Scientist: The target is a DUF6894 domain-containing protein from the Rhizobium/Agrobacterium group, possibly just one domain of it. Where does the antibody Fv sit?

Colleague: Across a set of strands and the loops and helices beside them. The structures and outcomes here all come from computation, and none is measured.

Scientist: The target sequence is MTRYFFQIRRGGVTITDEEGDEFDSIDEAHANAIRAVRELLAARIKNGAMILDEHMEIRDETGALVVAVSFHDVIKRHLGR

The starting Fv is VH: QVQLQESGPGLVAPSQSLSITCTVSGFSLTYNSVNWVRQPPGKGLEWLGMIESDGDTYYNSALKSRLSISKDNSKSQVFLKMNSLHTDDTARYYCARGLSSFLDYWGQGTTVTVSS VL: DIVLTQSPASLSASVGETVTITCRASGNVGSELAWYQQKQGKSPQLLVYYASFLGDGVPSRFSGSGSGTQYSLKINSLQPDDFGSYYCQHGDSDLWTFGGGTKLEIK

Predicted complex (target, then binder):
Amino acid sequence: MTRYFFQIRRGGVTITDEEGDEFDSIDEAHANAIRAVRELLAARIKNGAMILDEHMEIRDETGALVVAVSFHDVIKRHLGR
Amino acid sequence: QVQLQESGPGLVAPSQSLSITCTVSGFSLTYNSVNWVRQPPGKGLEWLGMIESDGDTYYNSALKSRLSISKDNSKSQVFLKMNSLHTDDTARYYCARGLSSFLDYWGQGTTVTVSS
Amino acid sequence: DIVLTQSPASLSASVGETVTITCRASGNVGSELAWYQQKQGKSPQLLVYYASFLGDGVPSRFSGSGSGTQYSLKINSLQPDDFGSYYCQHGDSDLWTFGGGTKLEIK
């Protein structure tokens, strides 16, 4: 079990994750981030929000950046590439 | 500690092929990309291509016909091959870790001289 | 393909001055723009990503800004160690490109 932190970079603003969550692997943390991004994007479509230049960063307990997930890339994959 | 280190031949003759190995540590090739960038003496940075975590490869369109990138996830190694070398291919060659759209850690680079 | 045009190509400034380097993209890059510093004889180092976020350990006297096709790197209170070359870079899911670079010389 390793603790990972999920923060969002949006238009110069950072939304921090101070608590984090524990996962057996970085692969599980990455899959969780992709699901979270999909849920956020679905909510924005439902509410008519148009901001798509966002990124979710996965950081470890030392604060090191391990993975970054682009909201735009998640949408792009659903559009067939 | 994220580290990348390039290993290449140093001196290569024109028309031959270049092979460079990037050995990485402190991260896994299964969730980060690796990019190749070169810099001719006294000139700027030129992106050559990348290999993504899933193994997909992308190349600079001007060089695509001469480039091949592959990797071995279990050995933490990425390989650059460039065919049909010209003296203009003389440069310092870097590998760098890619995170979505930027390169946060770079190797020290290896100089390749293409000389007849 | 996106082309990045940096200006100026070179500049000289004194320690303690503030300088701004610009990067113009041939199309909208959506804040997918990074800045790198390369000191003489060294590898490039990340300064800024996503147009405005500092890389880890980068001093706060560096700042990035911009959107769409126009981006800037600002260096406040120049230090002797800031001498070198600066590059902007854009990347997307399949193609990456660098600006031509800006050489910063300290008077």

Numbering is sequential along each chain. Binder residues are called heavy or light, and all others are the target's. What about light D56A, where the aspartate forms a salt bridge with Arg59?

Colleague: Predicted affinity is much lower, and no reliable binding pose emerges. Alanine cannot pair with arginine, so that bridge probably matters.

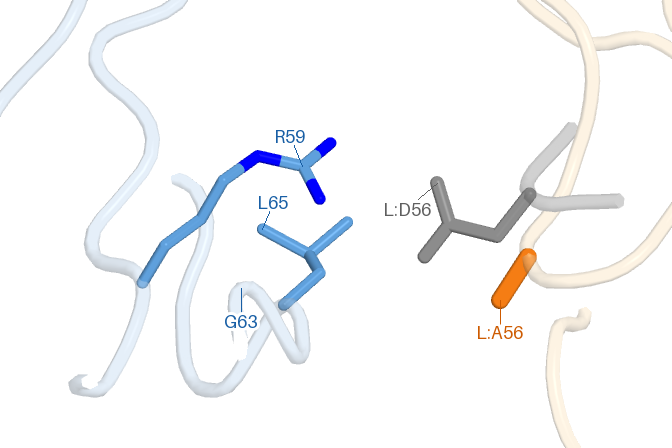
Light D56A near target Arg59 and Leu65, with the old side chain gray, the new one orange and target residues blue. In every panel, a dashed line is a polar contact in that particular model; the text counts only contacts that most of the models share.

Scientist: Next, heavy Y31E with heavy N32Y? The tyrosine rests on Ile26, Val66 and Val67, and the asparagine hydrogen-bonds to the Val66 backbone.

Colleague: This mutant has far lower predicted affinity and no dependable pose. A charge against hydrophobic residues could be costly, as could losing the backbone bond.

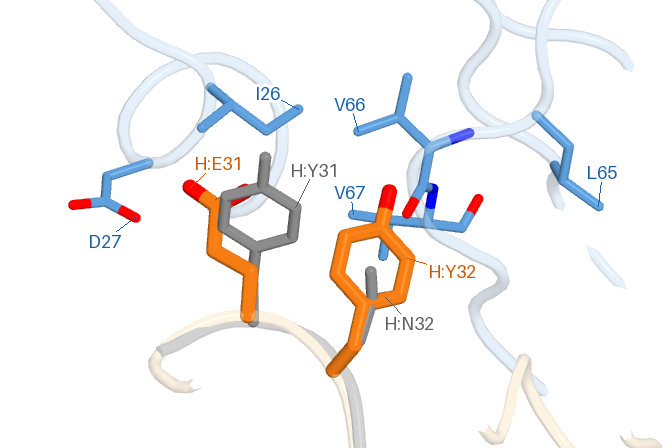
Heavy Y31E and N32Y, overlaid on the earlier pose, near target Ile26, Val66 and Val67.

Scientist: And heavy S100Y with light Y50L? The serine grazes His55 and Ala68, while the tyrosine lies against Arg9 and His55.

Colleague: Again predicted affinity is much lower, with the pose uncertain. Tyrosine may be too bulky at heavy 100, but this pair cannot separate the effects.

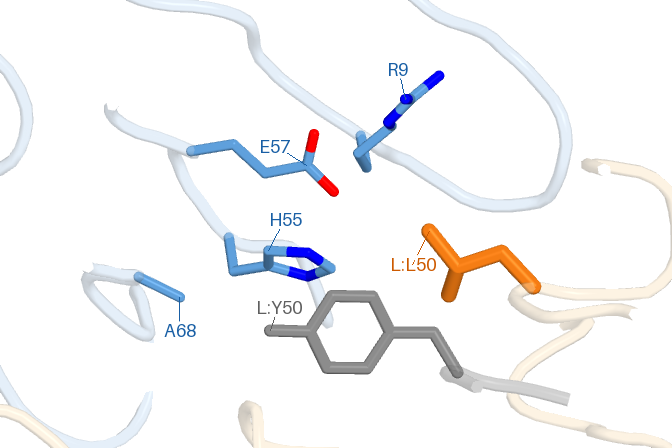
Light Y50L near target Arg9 and His55.

Scientist: Light G30Y with light S52V? The glycine just brushes Asp53, and the serine Gly12.

Colleague: Predicted affinity is lower. The tyrosine reaches His72 and the valine stays marginal. Polar contacts appear at Ser70, Asp73 and Lys76, but the Arg59 bridge and some packing on Glu57 and Val13 disappear, suggesting an unfavorable shift.

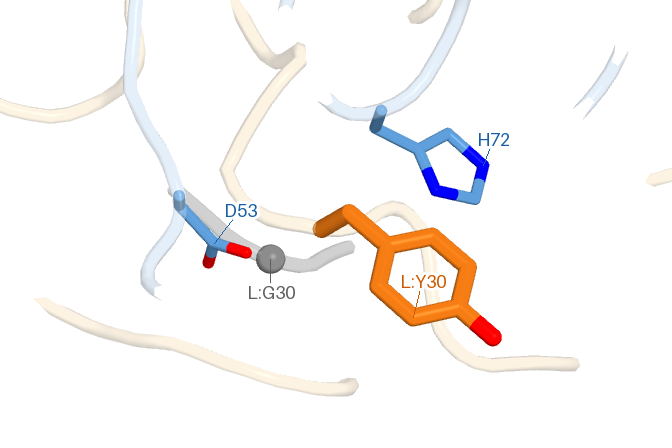
Light G30Y near target Asp53 and His72.

Scientist: What about heavy L99T with light F53N? The leucine covers Leu65 and Val67, and the phenylalanine covers Arg9, Gly12 and Val13.

Colleague: Predicted affinity is far lower, with no convincing pose. Both replacements are smaller and polar, so lost packing is a plausible cause.

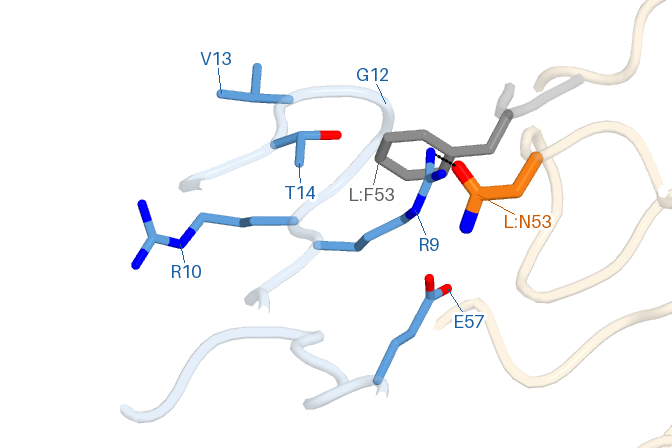
Light F53N near target Arg9, Gly12 and Val13.

Scientist: Heavy Y31L with heavy E52R? That tyrosine sits on Ile26, Val66 and Val67, and the glutamate has no stable partner.

Colleague: Predicted affinity is much higher, and this becomes the parent sequence. The leucine nestles against Ile26 and His30, and the arginine forms a salt bridge with Asp73, despite nearby Arg77. Light Tyr50 also gains a hydrogen bond to His55. The charge reversal plausibly suits Asp73, though either substitution could drive the gain.

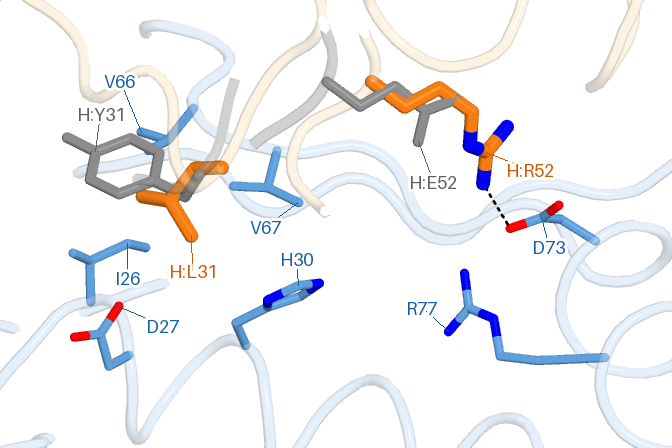
Heavy Y31L and E52R near target Ile26, His30, Asp73 and Arg77.

Scientist: Then light G30H with light D56R? The glycine skims Asp53, and the aspartate pairs with Arg59.

Colleague: The mutant's predicted affinity is far lower. The histidine touches Asp53 and His72, but the arginine finds no partner, and hydrogen bonds to Arg9, His55 and the Leu65 backbone vanish. Repulsion from Arg59 may contribute.

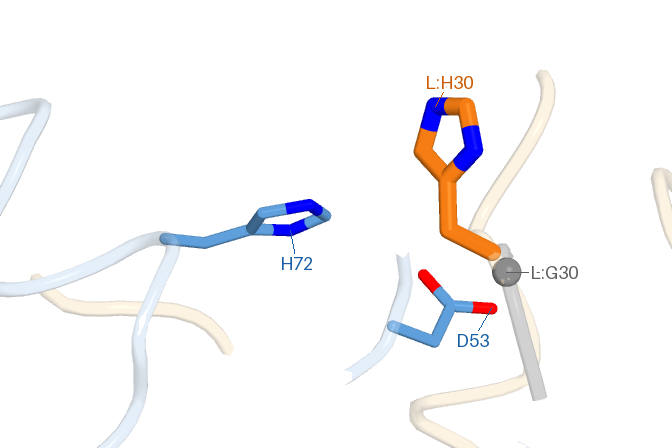
Light G30H near target Asp53 and His72.

Scientist: Light S31H alone? The serine hardly reaches Asp53.

Colleague: Predicted affinity is higher, so the histidine joins the parent sequence. It lies against Gly11 and hydrogen-bonds to Asp53, including through backbone. Its longer polar side chain apparently spans a gap that serine leaves open.

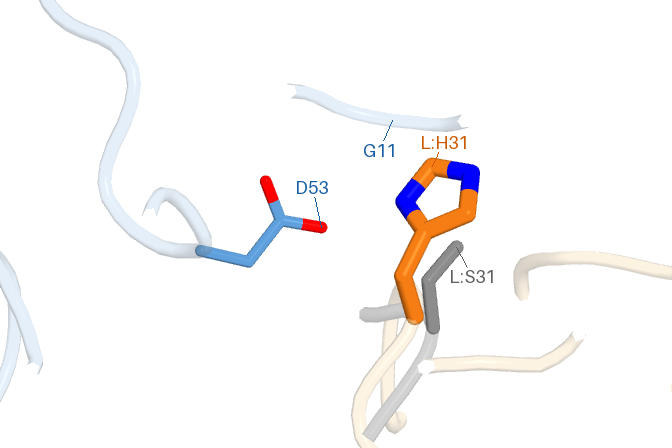
Light S31H near target Gly11 and Asp53.

Scientist: Heavy F102L with light F53Y? The heavy phenylalanine contacts Leu65, and the light one Arg9 and Gly12.

Colleague: Here predicted affinity is much lower. The tyrosine adds Val13 packing and hydrogen bonds to the backbone of Arg10, Gly12 and Val13. But the leucine loses Leu65, and light Tyr50 loses its His55 bond. Leucine may be too short, though neither substitution is isolated.

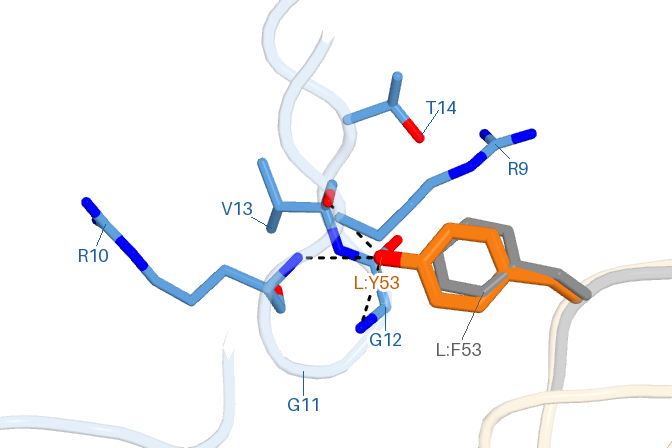
Light F53Y near target Arg9, Arg10, Gly12 and Val13.

Scientist: Light S52G with light D56L? The serine lightly touches Gly12, and the aspartate bridges to Arg59.

Colleague: Predicted affinity comes out far lower. The glycine makes no lasting contact, and the leucine settles on Ala64, probably a poor trade for the salt bridge.

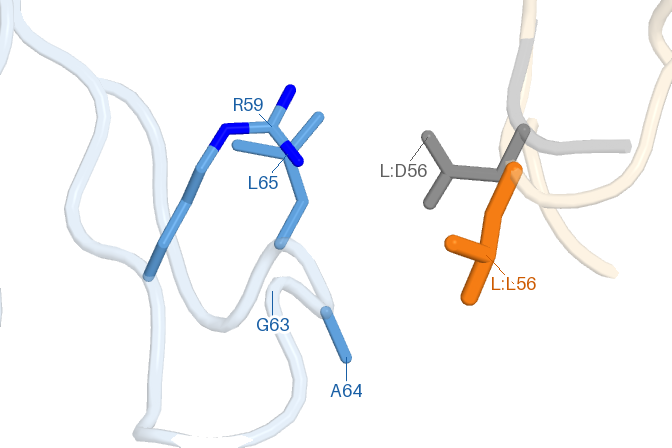
Light D56L near target Arg59 and Ala64.

Scientist: And light D56F alone, replacing that same partner of Arg59?

Colleague: Predicted affinity is plainly lower. The ring makes no consistent contact. Every replacement here removes the negative charge, which appears to be what this position needs.

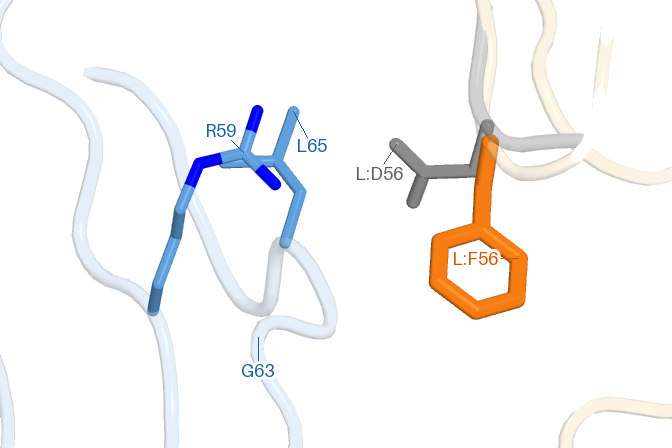
Light D56F near target Arg59 and Leu65.

Scientist: Heavy Y58D with light G30L? The tyrosine hydrogen-bonds to Arg77, and the glycine is at the edge of Asp53.

Colleague: The pair gives much lower predicted affinity. The aspartate, perhaps too short, never holds Arg77, and the leucine only grazes Asp53 and His72. The Asp73 bridge, heavy Ser100's bond to His55 and light His31's packing on Gly11 all go.

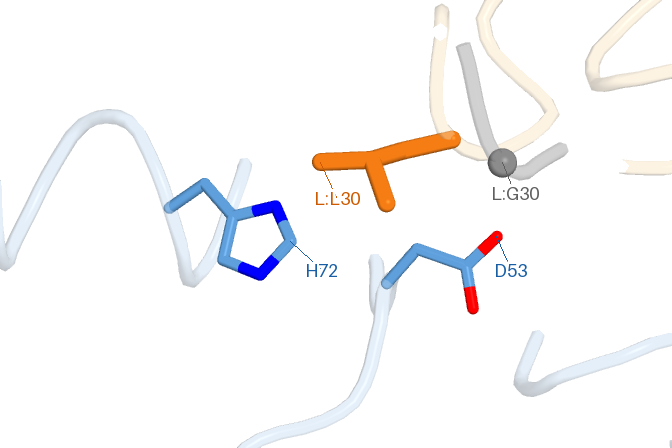
Light G30L near target Asp53 and His72.

Scientist: Heavy L99Q with light Y50L? The leucine rests on Leu65, Val67 and Ala68. The tyrosine contacts Arg9 and His55, hydrogen-bonding to the latter.

Colleague: Predicted affinity is higher, and both enter the parent sequence. Glutamine still covers Leu65 and Val67 while hydrogen-bonding to the backbone of Val66 and Ala68, a reach the shorter threonine probably lacks. Light Leu50 keeps the packing without the hydrogen bond, and heavy Ser100 settles against Ala68 and Ser70. Credit cannot be divided, but tolerance of Y50L here casts suspicion on heavy S100Y in the earlier pair.

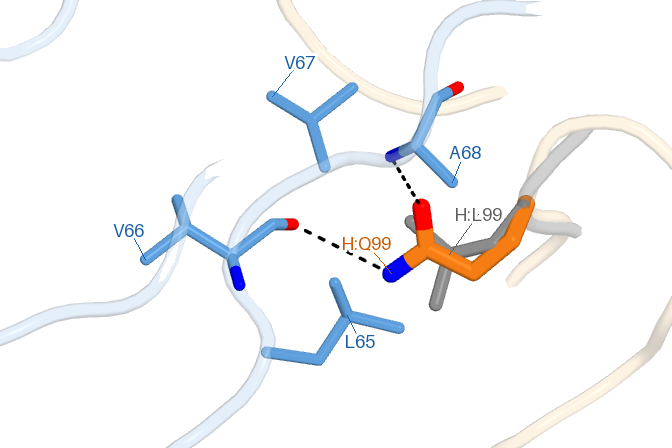
Heavy L99Q near target Leu65, Val66, Val67 and Ala68.

Scientist: Light E32S with light S52P? The glutamate touches and hydrogen-bonds to His55, and the serine brushes Gly12.

Colleague: Predicted affinity is about unchanged, so the parent sequence stays. The new serine hydrogen-bonds to Asp53 and His55, the proline remains peripheral, and heavy Asp54 loses a salt bridge with Arg77. Gains and losses may cancel.

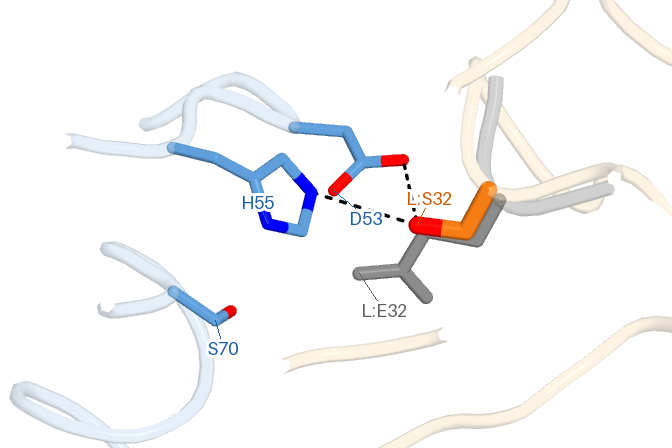
Light E32S near target Asp53 and His55.

Scientist: Heavy R52Q with heavy S100K? The arginine pairs with Asp73 and leans on Arg77. The serine hydrogen-bonds to His55 and fits against Ala68 and Ser70.

Colleague: Predicted affinity is far lower. The glutamine has no firm contact, and the lysine lies on Ser70 and Asp73. Heavy Asp54 and heavy Asp56 lose their bridges to Arg77, and heavy Gln99 its bond to Val66. Lost charge pairing and crowding could both contribute.

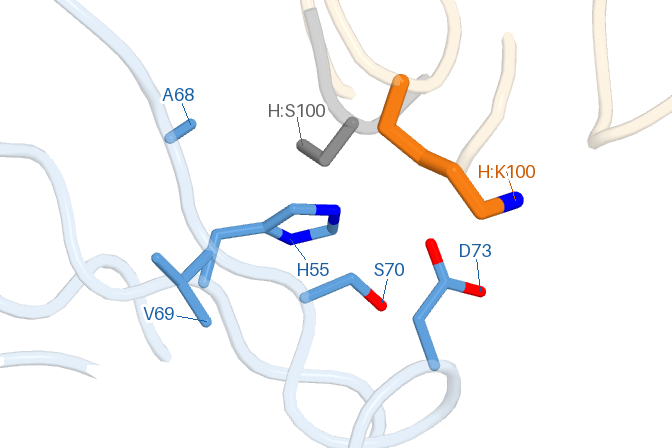
Heavy S100K near target His55, Ala68, Ser70 and Asp73.

Scientist: Heavy L31F with light F53Y? The leucine touches Ile26 and His30, and the phenylalanine Arg9 and Gly12.

Colleague: This mutant's predicted affinity is lower. The new phenylalanine adds Asp27, and the tyrosine again adds Val13 packing and backbone bonds to Arg10, Gly12 and Val13. These extra contacts do not explain the decline.

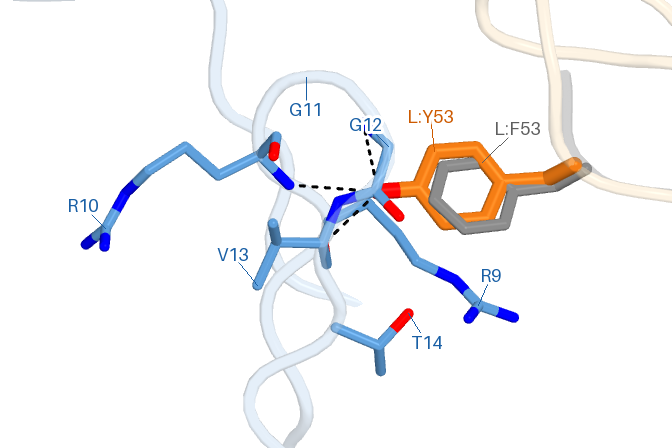
Light F53Y near target Arg9, Arg10, Gly12 and Val13.

Scientist: Which design is best overall?

Colleague: The one carrying heavy Y31L, E52R and L99Q with light S31H and Y50L. Its predicted affinity is much higher than the starting design's, and its modelled interface is confident. Its sequence is VH: QVQLQESGPGLVAPSQSLSITCTVSGFSLTLNSVNWVRQPPGKGLEWLGMIRSDGDTYYNSALKSRLSISKDNSKSQVFLKMNSLHTDDTARYYCARGQSSFLDYWGQGTTVTVSS VL: DIVLTQSPASLSASVGETVTITCRASGNVGHELAWYQQKQGKSPQLLVYLASFLGDGVPSRFSGSGSGTQYSLKINSLQPDDFGSYYCQHGDSDLWTFGGGTKLEIK

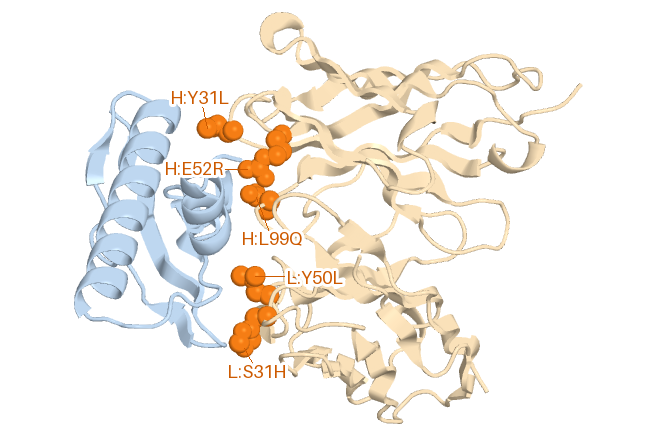
The final complex, with the target pale blue, the binder pale orange and side chains that differ from the start as orange spheres.

Scientist: So what does this target want from a binder?

Colleague: The predictions favor matched charges: light Asp56 for Arg59, heavy Arg52 for Asp73, heavy Asp54 and heavy Asp56 for Arg77, and light Asp94 for Lys76. Along the Leu65 to Ala68 stretch, they favor heavy Gln99 for both packing and backbone bonds, supported by heavy Asn32, heavy Arg97 and aromatic heavy Phe102, with small heavy Ser100 alongside. Heavy Leu31 suits Ile26 and His30, and light His31 suits Asp53. Light Leu50 and light Phe53 cover Arg9, light Tyr49 hydrogen-bonds to Arg9, Glu57 and Arg59, and His55 accepts either glutamate or serine at light 32.

The clearest thing to avoid is losing the acid at light 56. Bulk at light 30 or heavy 100 and replacement of light Phe53 also look unfavorable, though that evidence comes only from paired substitutions. Added contacts alone do not guarantee higher predicted affinity, especially when existing salt bridges are lost.